Designing a Minibinder Against a DUF4174 Protein

The target is a DUF4174 domain-containing protein from Nostocales, and the sequence used here may be just one domain of it. The site joins a short helix and loop near its N-terminus with a helix near its C-terminus.

Target sequence: MASNLNSYQWKNRLLLVFAPSENSADYQRQMQLLKGQEAGFPERDLLLIEVFTKGSSRAAGKTIDEADVARIRRQFNIDPQEFQTVLVGKDGRSKRRDQNPVQAEVIFQEIDAMPMRQREMQIRS

Starting design, an 86-residue minibinder: MEFPENADVEALSPEERRELKRQLVEEARRALNARGVSVTEAELSEFYDVAVERYGANAAKNLFRQIAAGLLPPKGKSLEDLLEDQ

In silico complex, binder last:
């Protein structure tokens, strides 16, 4: 299942949120910063991937097994006790990394500057 | 035969994979031709195979659906540009 992050490639942008657990203060702050901005995610084909060292990791609300969680953490070079967010474009490349919670608007501005996003806004409008 | 947008290509039979490829190539060709990009079915079929090798079957399907939607390649870029610098 989580080995299928490539199944999102060329379909979705990903906001990966890595944290030690759901109880981590940085994770909870990050979710607070995303609150009220949920409509901006589908508009940008953006999916939330929550990767926990301890607890139930989720890809767009669907549970990720532990082997795939470990693989994802290695792929993005994230220490088990580290908080980090990673924005991944539709081409599968990392576009930005933040070691502290980040405002949703900052993520959206990064996405809206991408050429493919600008094309989407022209065609979909 | 119709394939759901979220169909898992890895779960399809060889015959179903061939038909899906044919449909994806046809729709991408139509969209590219409509944008004034002259490409043949054979060229796109080869491009699809390269995309499968590079990204995997599900990503290749997704890529071709973006081409069919007119989203790729970006204006001023070629299909070959999509595969460069990986």
């Amino acid at each position: 299942m989580a080995s299928n992050l490539n199944s999102y490639q060329w379909k979705n942008r990903l906001l990966l949120v890595f944290a030690p657990s759901e109880n981590s203060a940085d994770y909870q702050r990050q979710m607070q910063l995303l609150k009220g901005q949920e409509a901006g995610f589908p508009e940008r084909d953006l999916l939330l991937i929550e990767v926990f060292t301890k607890g139930s990791s989720r890809a767009a609300g669907k549970t990720i097994d532990e082997a795939d969680v470990a693989r994802i953490r290695r792929q993005f070079n994230i220490d088990p006790q580290e908080f980090q967010t990673v924005l991944v474009g539709k081409d599968g490349r990392s576009k930005r990394r933040d070691q502290n919670p980040v405002q949703a608007e900052v993520i959206f501005q990064e996405i809206d500057a991408m050429p493919m996003r600008q094309r989407e806004m022209q065609i979909r409008s | 035969m119709e394939f759901p947008e979220n169909a898992d290509v890895e779960a399809l039979s060889p015959e179903e994979r061939r038909e899906l490829k044919r449909q994806l190539v046809e729709e991408a060709r139509r969209a590219l031709n409509a944008r004034g990009v002259s490409v043949t079915e054979a060229e796109l079929s080869e491009f699809y195979d390269v995309a499968v090798e590079r990204y995997g079957a599900n990503a290749a399907k997704n890529l071709f659906r973006q081409i069919a939607a007119g989203l790729l390649p970006p204006k001023g870029k070629s299909l070959e540009d999509l595969l460069e610098d990986q």

In the starting model, the binder's second and third helices meet target S7 to K11, while the loop after helix 3 lies against target M116, R119, E120 and I123. Every structure and binding effect described here is inferred by computation, not observed in an experiment. Each variant is made from, and compared with, the best design so far, called the baseline.

Binder N58, in helix 3, rests on target S7, its neighbour A59 grazes target N6, Q9 and W10, and binder L71, in the following loop, lies against target R119, E120 and I123. What happens with N58D, A59V and L71Q together?

Result: Predicted affinity falls sharply, and the baseline stays. No reliable bound structure emerges. The new charge, the branched valine or the loss of leucine's nonpolar surface could each be responsible.

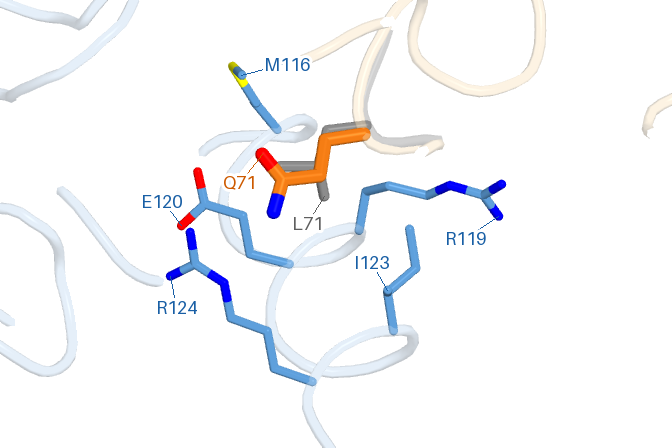
L71Q is laid onto the baseline pose near target R119, E120 and I123, with the old side chain gray, the new one orange and target residues blue. These views use one predicted model apiece and draw its polar contacts as dashes; a bond that most other predictions lack is treated as absent in the text.

What does A59N do alone, putting an amide where the binder's alanine brushes target N6, Q9 and W10?

Result: Predicted affinity is far lower, and alanine stays. The binder cannot be placed with confidence. Perhaps a larger, polar side chain finds neither room nor hydrogen-bond partners here.

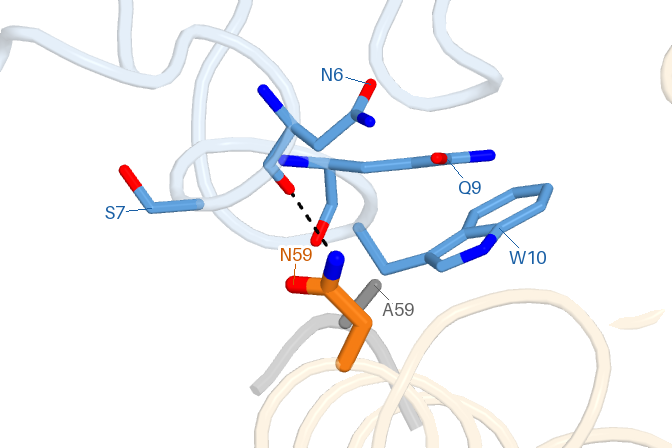
A59N is shown with target N6, S7, Q9 and W10.

Binder Q66, in helix 3, hydrogen-bonds to the backbone of target W10 and leans on target M116. What if Q66N shortens it by one carbon?

Result: Predicted affinity is about the same, so the baseline keeps glutamine. Asparagine makes the same contacts, suggesting that either amide can reach.

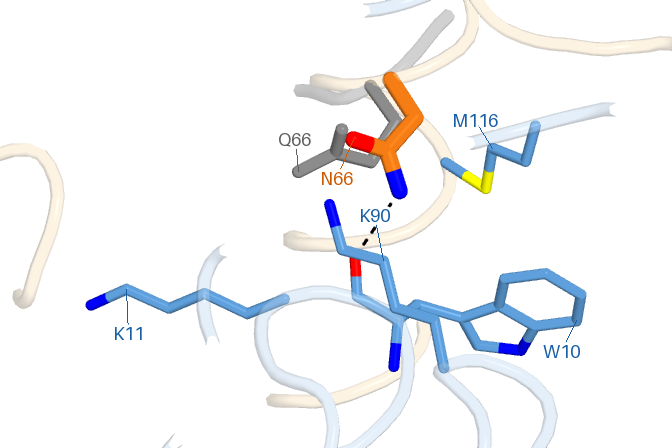
Q66N is shown with target W10, K11, K90 and M116.

In the loop after helix 3, binder G70 uses its backbone to hydrogen-bond to target R119. What comes of giving it a side chain with G70H?

Result: Predicted affinity hardly moves, and the mutation is not kept. The bond to R119 survives, as a backbone bond can when the side chain changes. The backbone of binder D85 also gains a hydrogen bond to target R93, with no evident benefit.

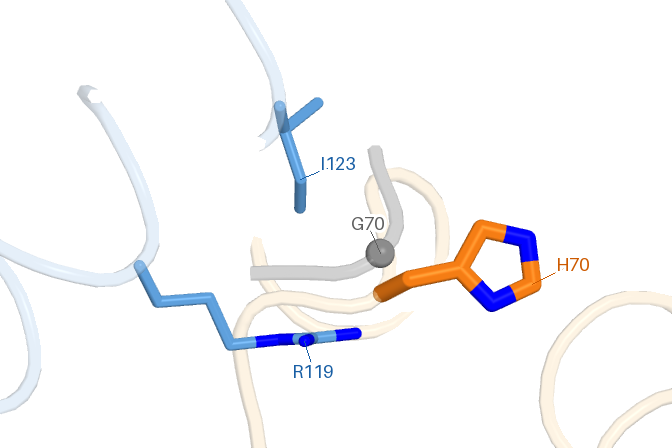
G70H appears beside target R119 and I123.

Around target W10, binder Y55 in helix 2 contacts both it and target Q9, binder L63 in helix 3 presses against it, and binder Q66 bonds to its backbone while touching target M116. How does a variant with Y55F, L63I and Q66R fare?

Result: Predicted affinity falls steeply, with no dependable model of the complex, and the baseline stands. Isoleucine's branching may fit poorly against W10, or arginine may be repelled by target K11 and K90. Neither effect can be separated from the loss of the tyrosine hydroxyl.

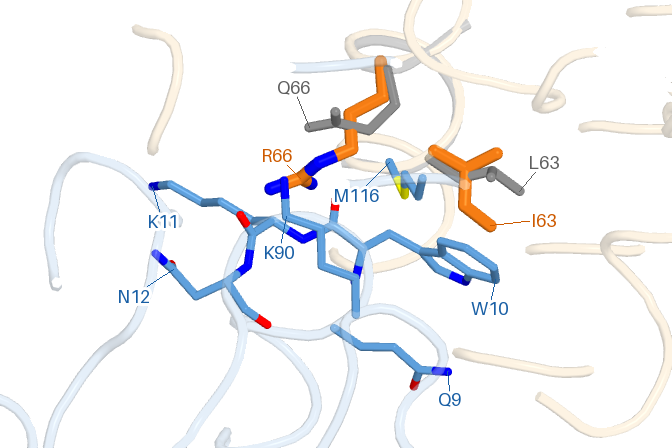
Q66R and L63I are laid onto the baseline pose near target W10, K11, K90 and M116.

Binder N62, in helix 3, hydrogen-bonds to the backbone of target S7 and Q9 and sits against W10 and K11. What if N62W is combined with Y55M, at the contact with target Q9 and W10, and L71F, at the contact with target R119, E120 and I123?

Result: Predicted affinity is much lower, and none of these is kept. The bound arrangement is uncertain. Tryptophan cannot reproduce an amide's hydrogen bonding, which is a plausible cause, though the other mutations may contribute.

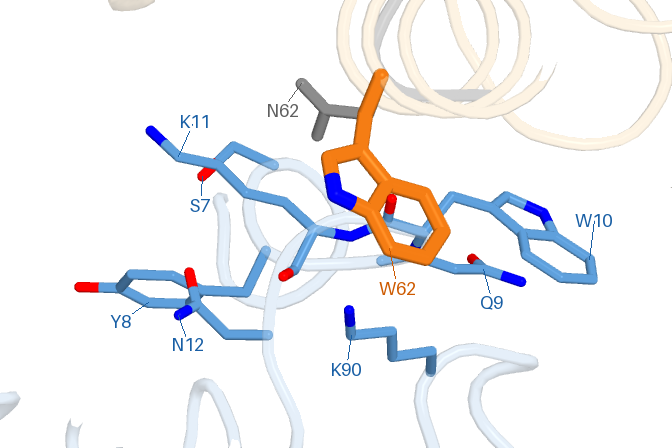
N62W is laid onto the baseline pose beside target S7 to N12 and K90.

The binder has an N6 of its own, in its N-terminal loop, just within reach of target K11. What does a negative charge do there, in N6D?

Result: Predicted affinity is essentially unchanged, and so is the baseline. Aspartate only brushes the lysine too. Opposite charges probably offer little when they stay loosely associated in water.

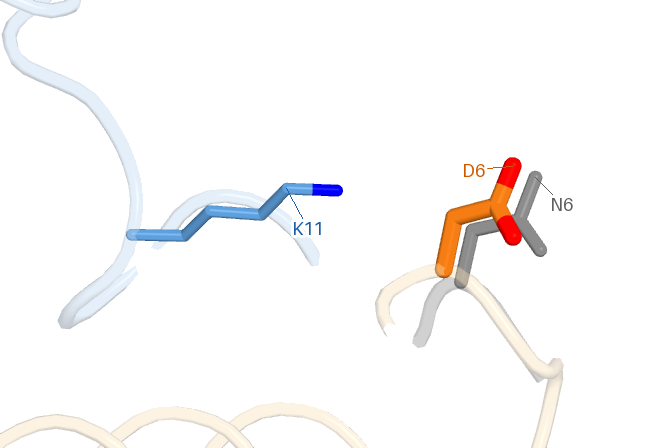
Binder N6D is shown with target K11.

Binder Q66 offers a hydrogen bond to the backbone of target W10 and a contact with target M116. What happens when Q66L replaces its amide with hydrocarbon?

Result: Predicted affinity rises, and this variant becomes the baseline. Leucine gives up the hydrogen bond and nestles against both W10 and M116. Covering these hydrophobic side chains seems to be worth more than the bond made by glutamine or asparagine, which must shed water to form it.

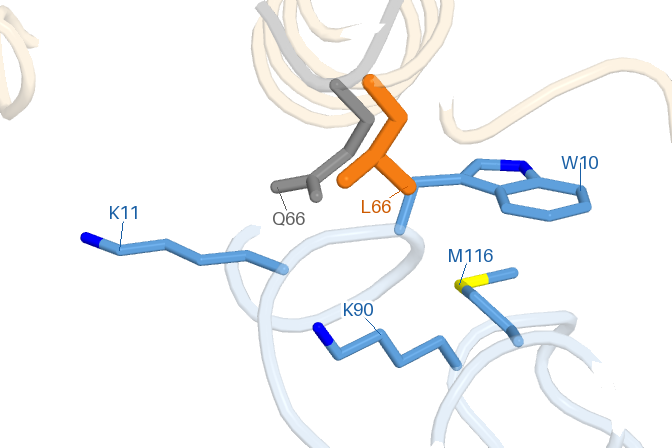
Q66L is shown among target W10, K11, K90 and M116.

In this baseline, binder N6 is modelled with a hydrogen bond to target K11. How does N6E, a longer side chain with a negative charge, compare?

Result: Predicted affinity stays about level, and asparagine remains. Glutamate only skims K11, so the lost hydrogen bond appears to matter little.

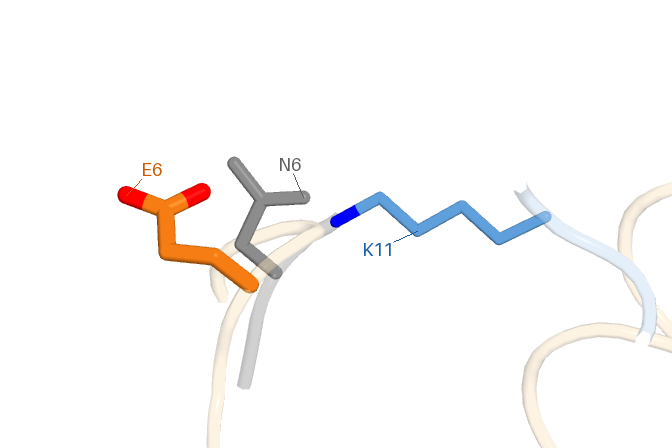
Binder N6E is shown with target K11.

Now consider binder N62, bonded to the backbone of target S7 and Q9 and resting on W10 and K11. What happens when N62I swaps this amide for hydrocarbon?

Result: Predicted affinity falls a long way, and the baseline holds. No trustworthy placement is found. Isoleucine's side chain cannot hydrogen-bond, so it probably leaves target backbone groups without partners and removes an anchor for helix 3.

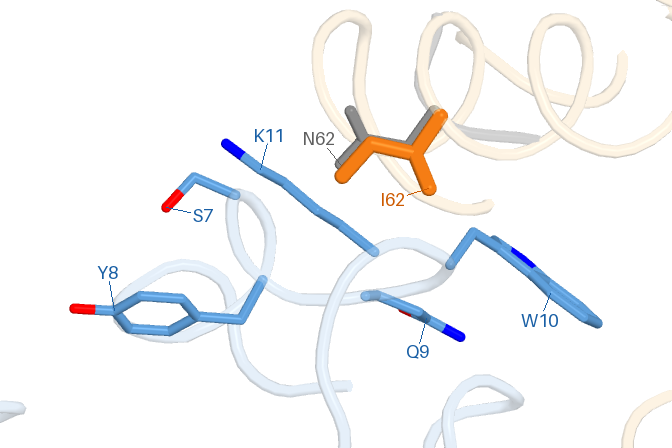
N62I is laid onto the baseline pose beside target S7 to K11.

Binder Y55 lies against target Q9 and W10. In the binder's loop, G70 now only grazes target R119 and I123, and P74 has no consistent target contact. What do Y55V, G70M and P74Q do together?

Result: Predicted affinity is far lower, the complex is not reliably modelled, and the variant is dropped. Valine may be too short to replace the aromatic ring, or removing glycine and proline may reshape the loop. The tolerance of G70H suggests that glycine itself is not essential.

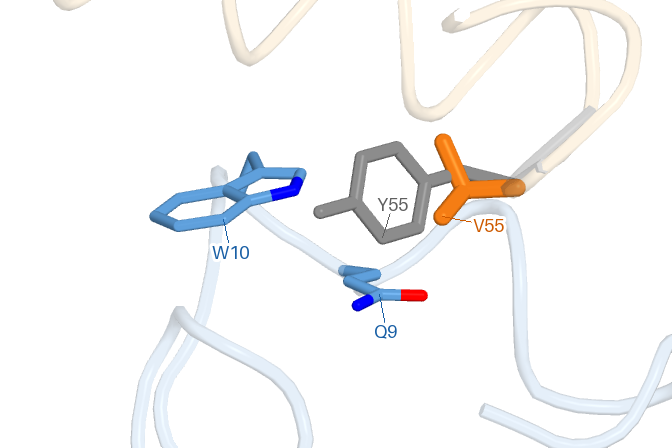
Y55V is laid onto the baseline pose near target Q9 and W10.

Binder A59, near the start of helix 3, still makes only glancing contact with target N6, Q9 and W10. What would you expect from A59P?

Result: Predicted affinity is higher, and A59P joins Q66L in the baseline. Proline sits snugly against target N6 and Q9, while binder N6 loses its hydrogen bond to target K11. The compact ring probably fills a space that suits asparagine poorly. Proline disrupts the middle of a helix, but is often comfortable in the first turn, where no backbone NH is needed for helical hydrogen bonding.

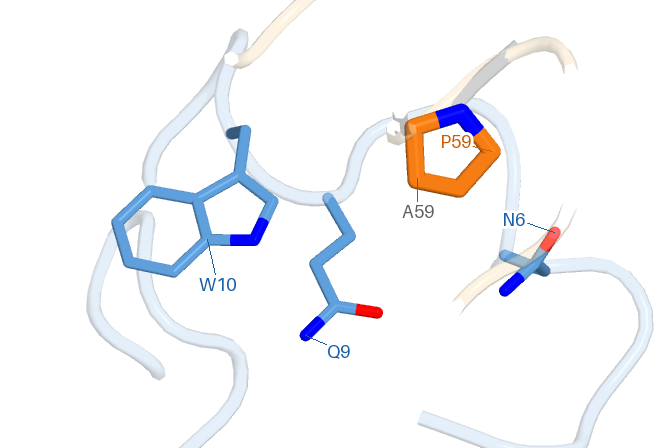
A59P is shown with target N6, Q9 and W10.

Binder N6 now just brushes target K11. Binder Y55 contacts target Q9 and W10 and bonds through its backbone to target N6, while binder A69, late in helix 3, lightly touches target I123. What follows from N6Q, Y55W and A69E?

Result: Predicted affinity rises, and all three enter the baseline. Binder Q6 stays at the fringe of K11, W55 keeps the tyrosine's contacts, and E69 forms a salt bridge with target R124. The charge pair is an appealing explanation, and the larger ring may cover more surface, but this variant isolates neither.

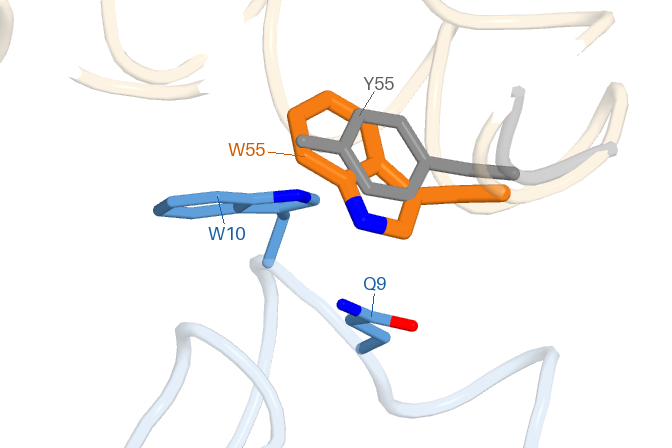
Y55W is shown with target Q9 and W10.

Binder E5, in the N-terminal loop, makes marginal contact with target K11. What if E5N removes its charge?

Result: There is little change in predicted affinity, and glutamate stays. Asparagine has no persistent target contact, consistent with this loop contributing little.

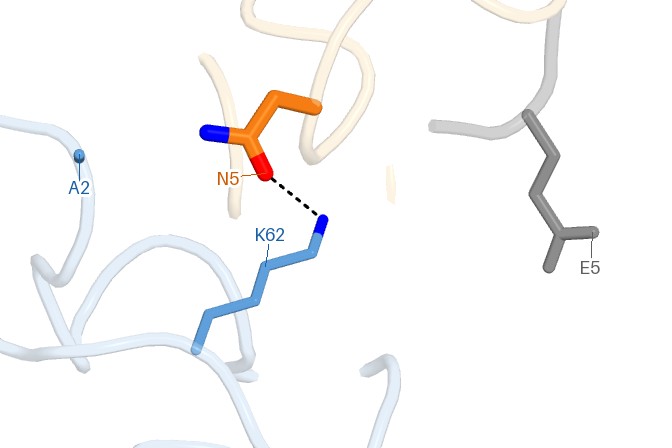
E5N is shown with target A2 and K62, with the old binder laid onto the new pose.

Binder P59 rests against target N6 and Q9. What happens when P59F puts an aromatic side chain there?

Result: Predicted affinity falls sharply, so proline remains. Phenylalanine contacts target Q9 and W10, but binder W55 loses its hold on both, along with its backbone bond to target N6. Elsewhere, binder M1 meets target E38 and F41, and binder Q6 bonds to the backbone of target S7. The bulky ring seems to displace W55 and shift the binder, at a cost the new contacts do not repay.

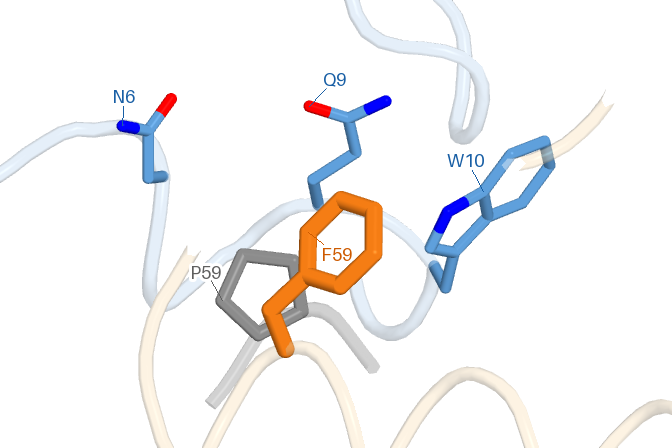
P59F is shown with target N6, Q9 and W10.

Binder L71 lies against target R119, E120 and I123, on a helix that also carries R124. How does the negatively charged L71D fare?

Result: Predicted affinity is much lower, with no convincing bound structure, and leucine is retained. Leucine probably covers I123 and the hydrocarbon stems of its charged neighbours. Aspartate would lose that packing and could be repelled by E120.

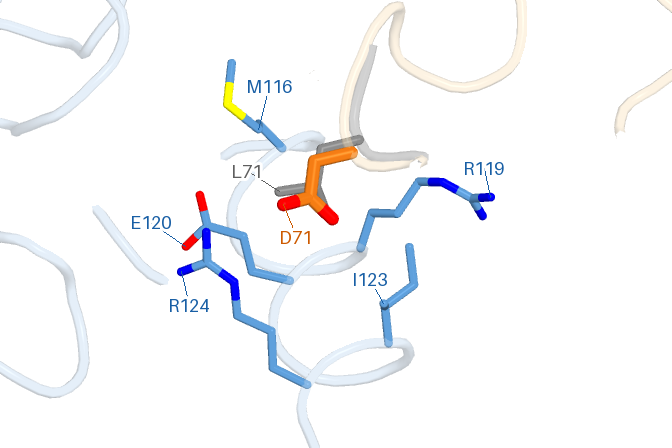
L71D is laid onto the baseline pose near target R119, E120, I123 and R124.

Binder N62 still bonds to the backbone of target S7 and Q9 and touches W10 and K11. What does N62I do in a baseline that now includes W55, P59 and E69?

Result: Predicted affinity again falls steeply, and the baseline stands. The binder's position is once more uncertain, suggesting that gains elsewhere cannot replace this asparagine's hydrogen bonds.

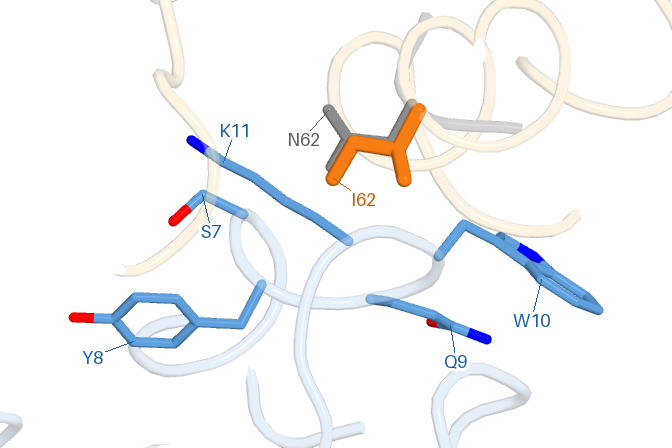
N62I is laid onto the updated baseline's pose beside target S7 to K11.

The best design overall carries N6Q, Y55W, A59P, Q66L and A69E. Its predicted affinity is far higher than the starting design's, and its interface is modelled with confidence.

Final design: MEFPEQADVEALSPEERRELKRQLVEEARRALNARGVSVTEAELSEFYDVAVERWGANPAKNLFRLIAEGLLPPKGKSLEDLLEDQ

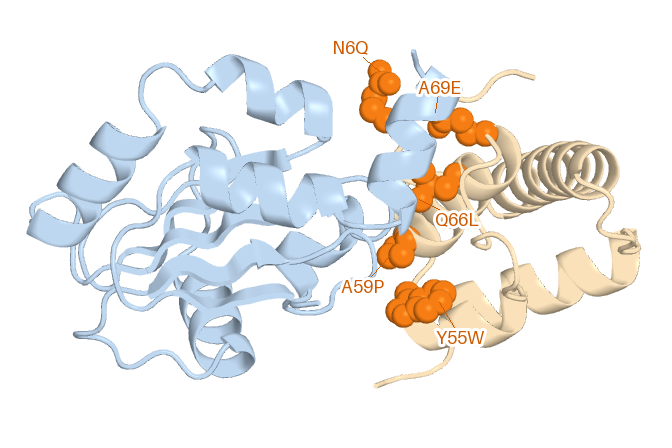
The final complex has the target in pale blue and the binder in pale orange, with side chains that differ from the start as orange spheres.

So what does this target want from a binder? The predictions favour hydrophobic packing around target W10, supplied by binder W55, L63, L66 and L72. Leucine at 66 has the most direct support. A large aromatic at 55 fits the results, although that position changes only alongside others. Next to this cluster, the predictions favour asparagine at binder position 62, bonding to the backbone of target S7 and Q9, and a compact proline at 59, against target N6 and Q9.

Along the target's C-terminal helix, they favour nonpolar leucine at binder position 71 and, less certainly, glutamate at 69 to pair with target R124. The binder's tail, E84 to Q86, also meets target R93 in the final model, but no mutation tests its worth. Binder positions 5, 6 and 70 tolerate the single mutations tried.

The predictions argue against asparagine or a bulky aromatic at binder position 59, aspartate at 71, and isoleucine at 62. Trading an amide for hydrocarbon raises predicted affinity at 66 and greatly lowers it at 62, so judge each polar contact by what it holds in place and what a replacement could cover.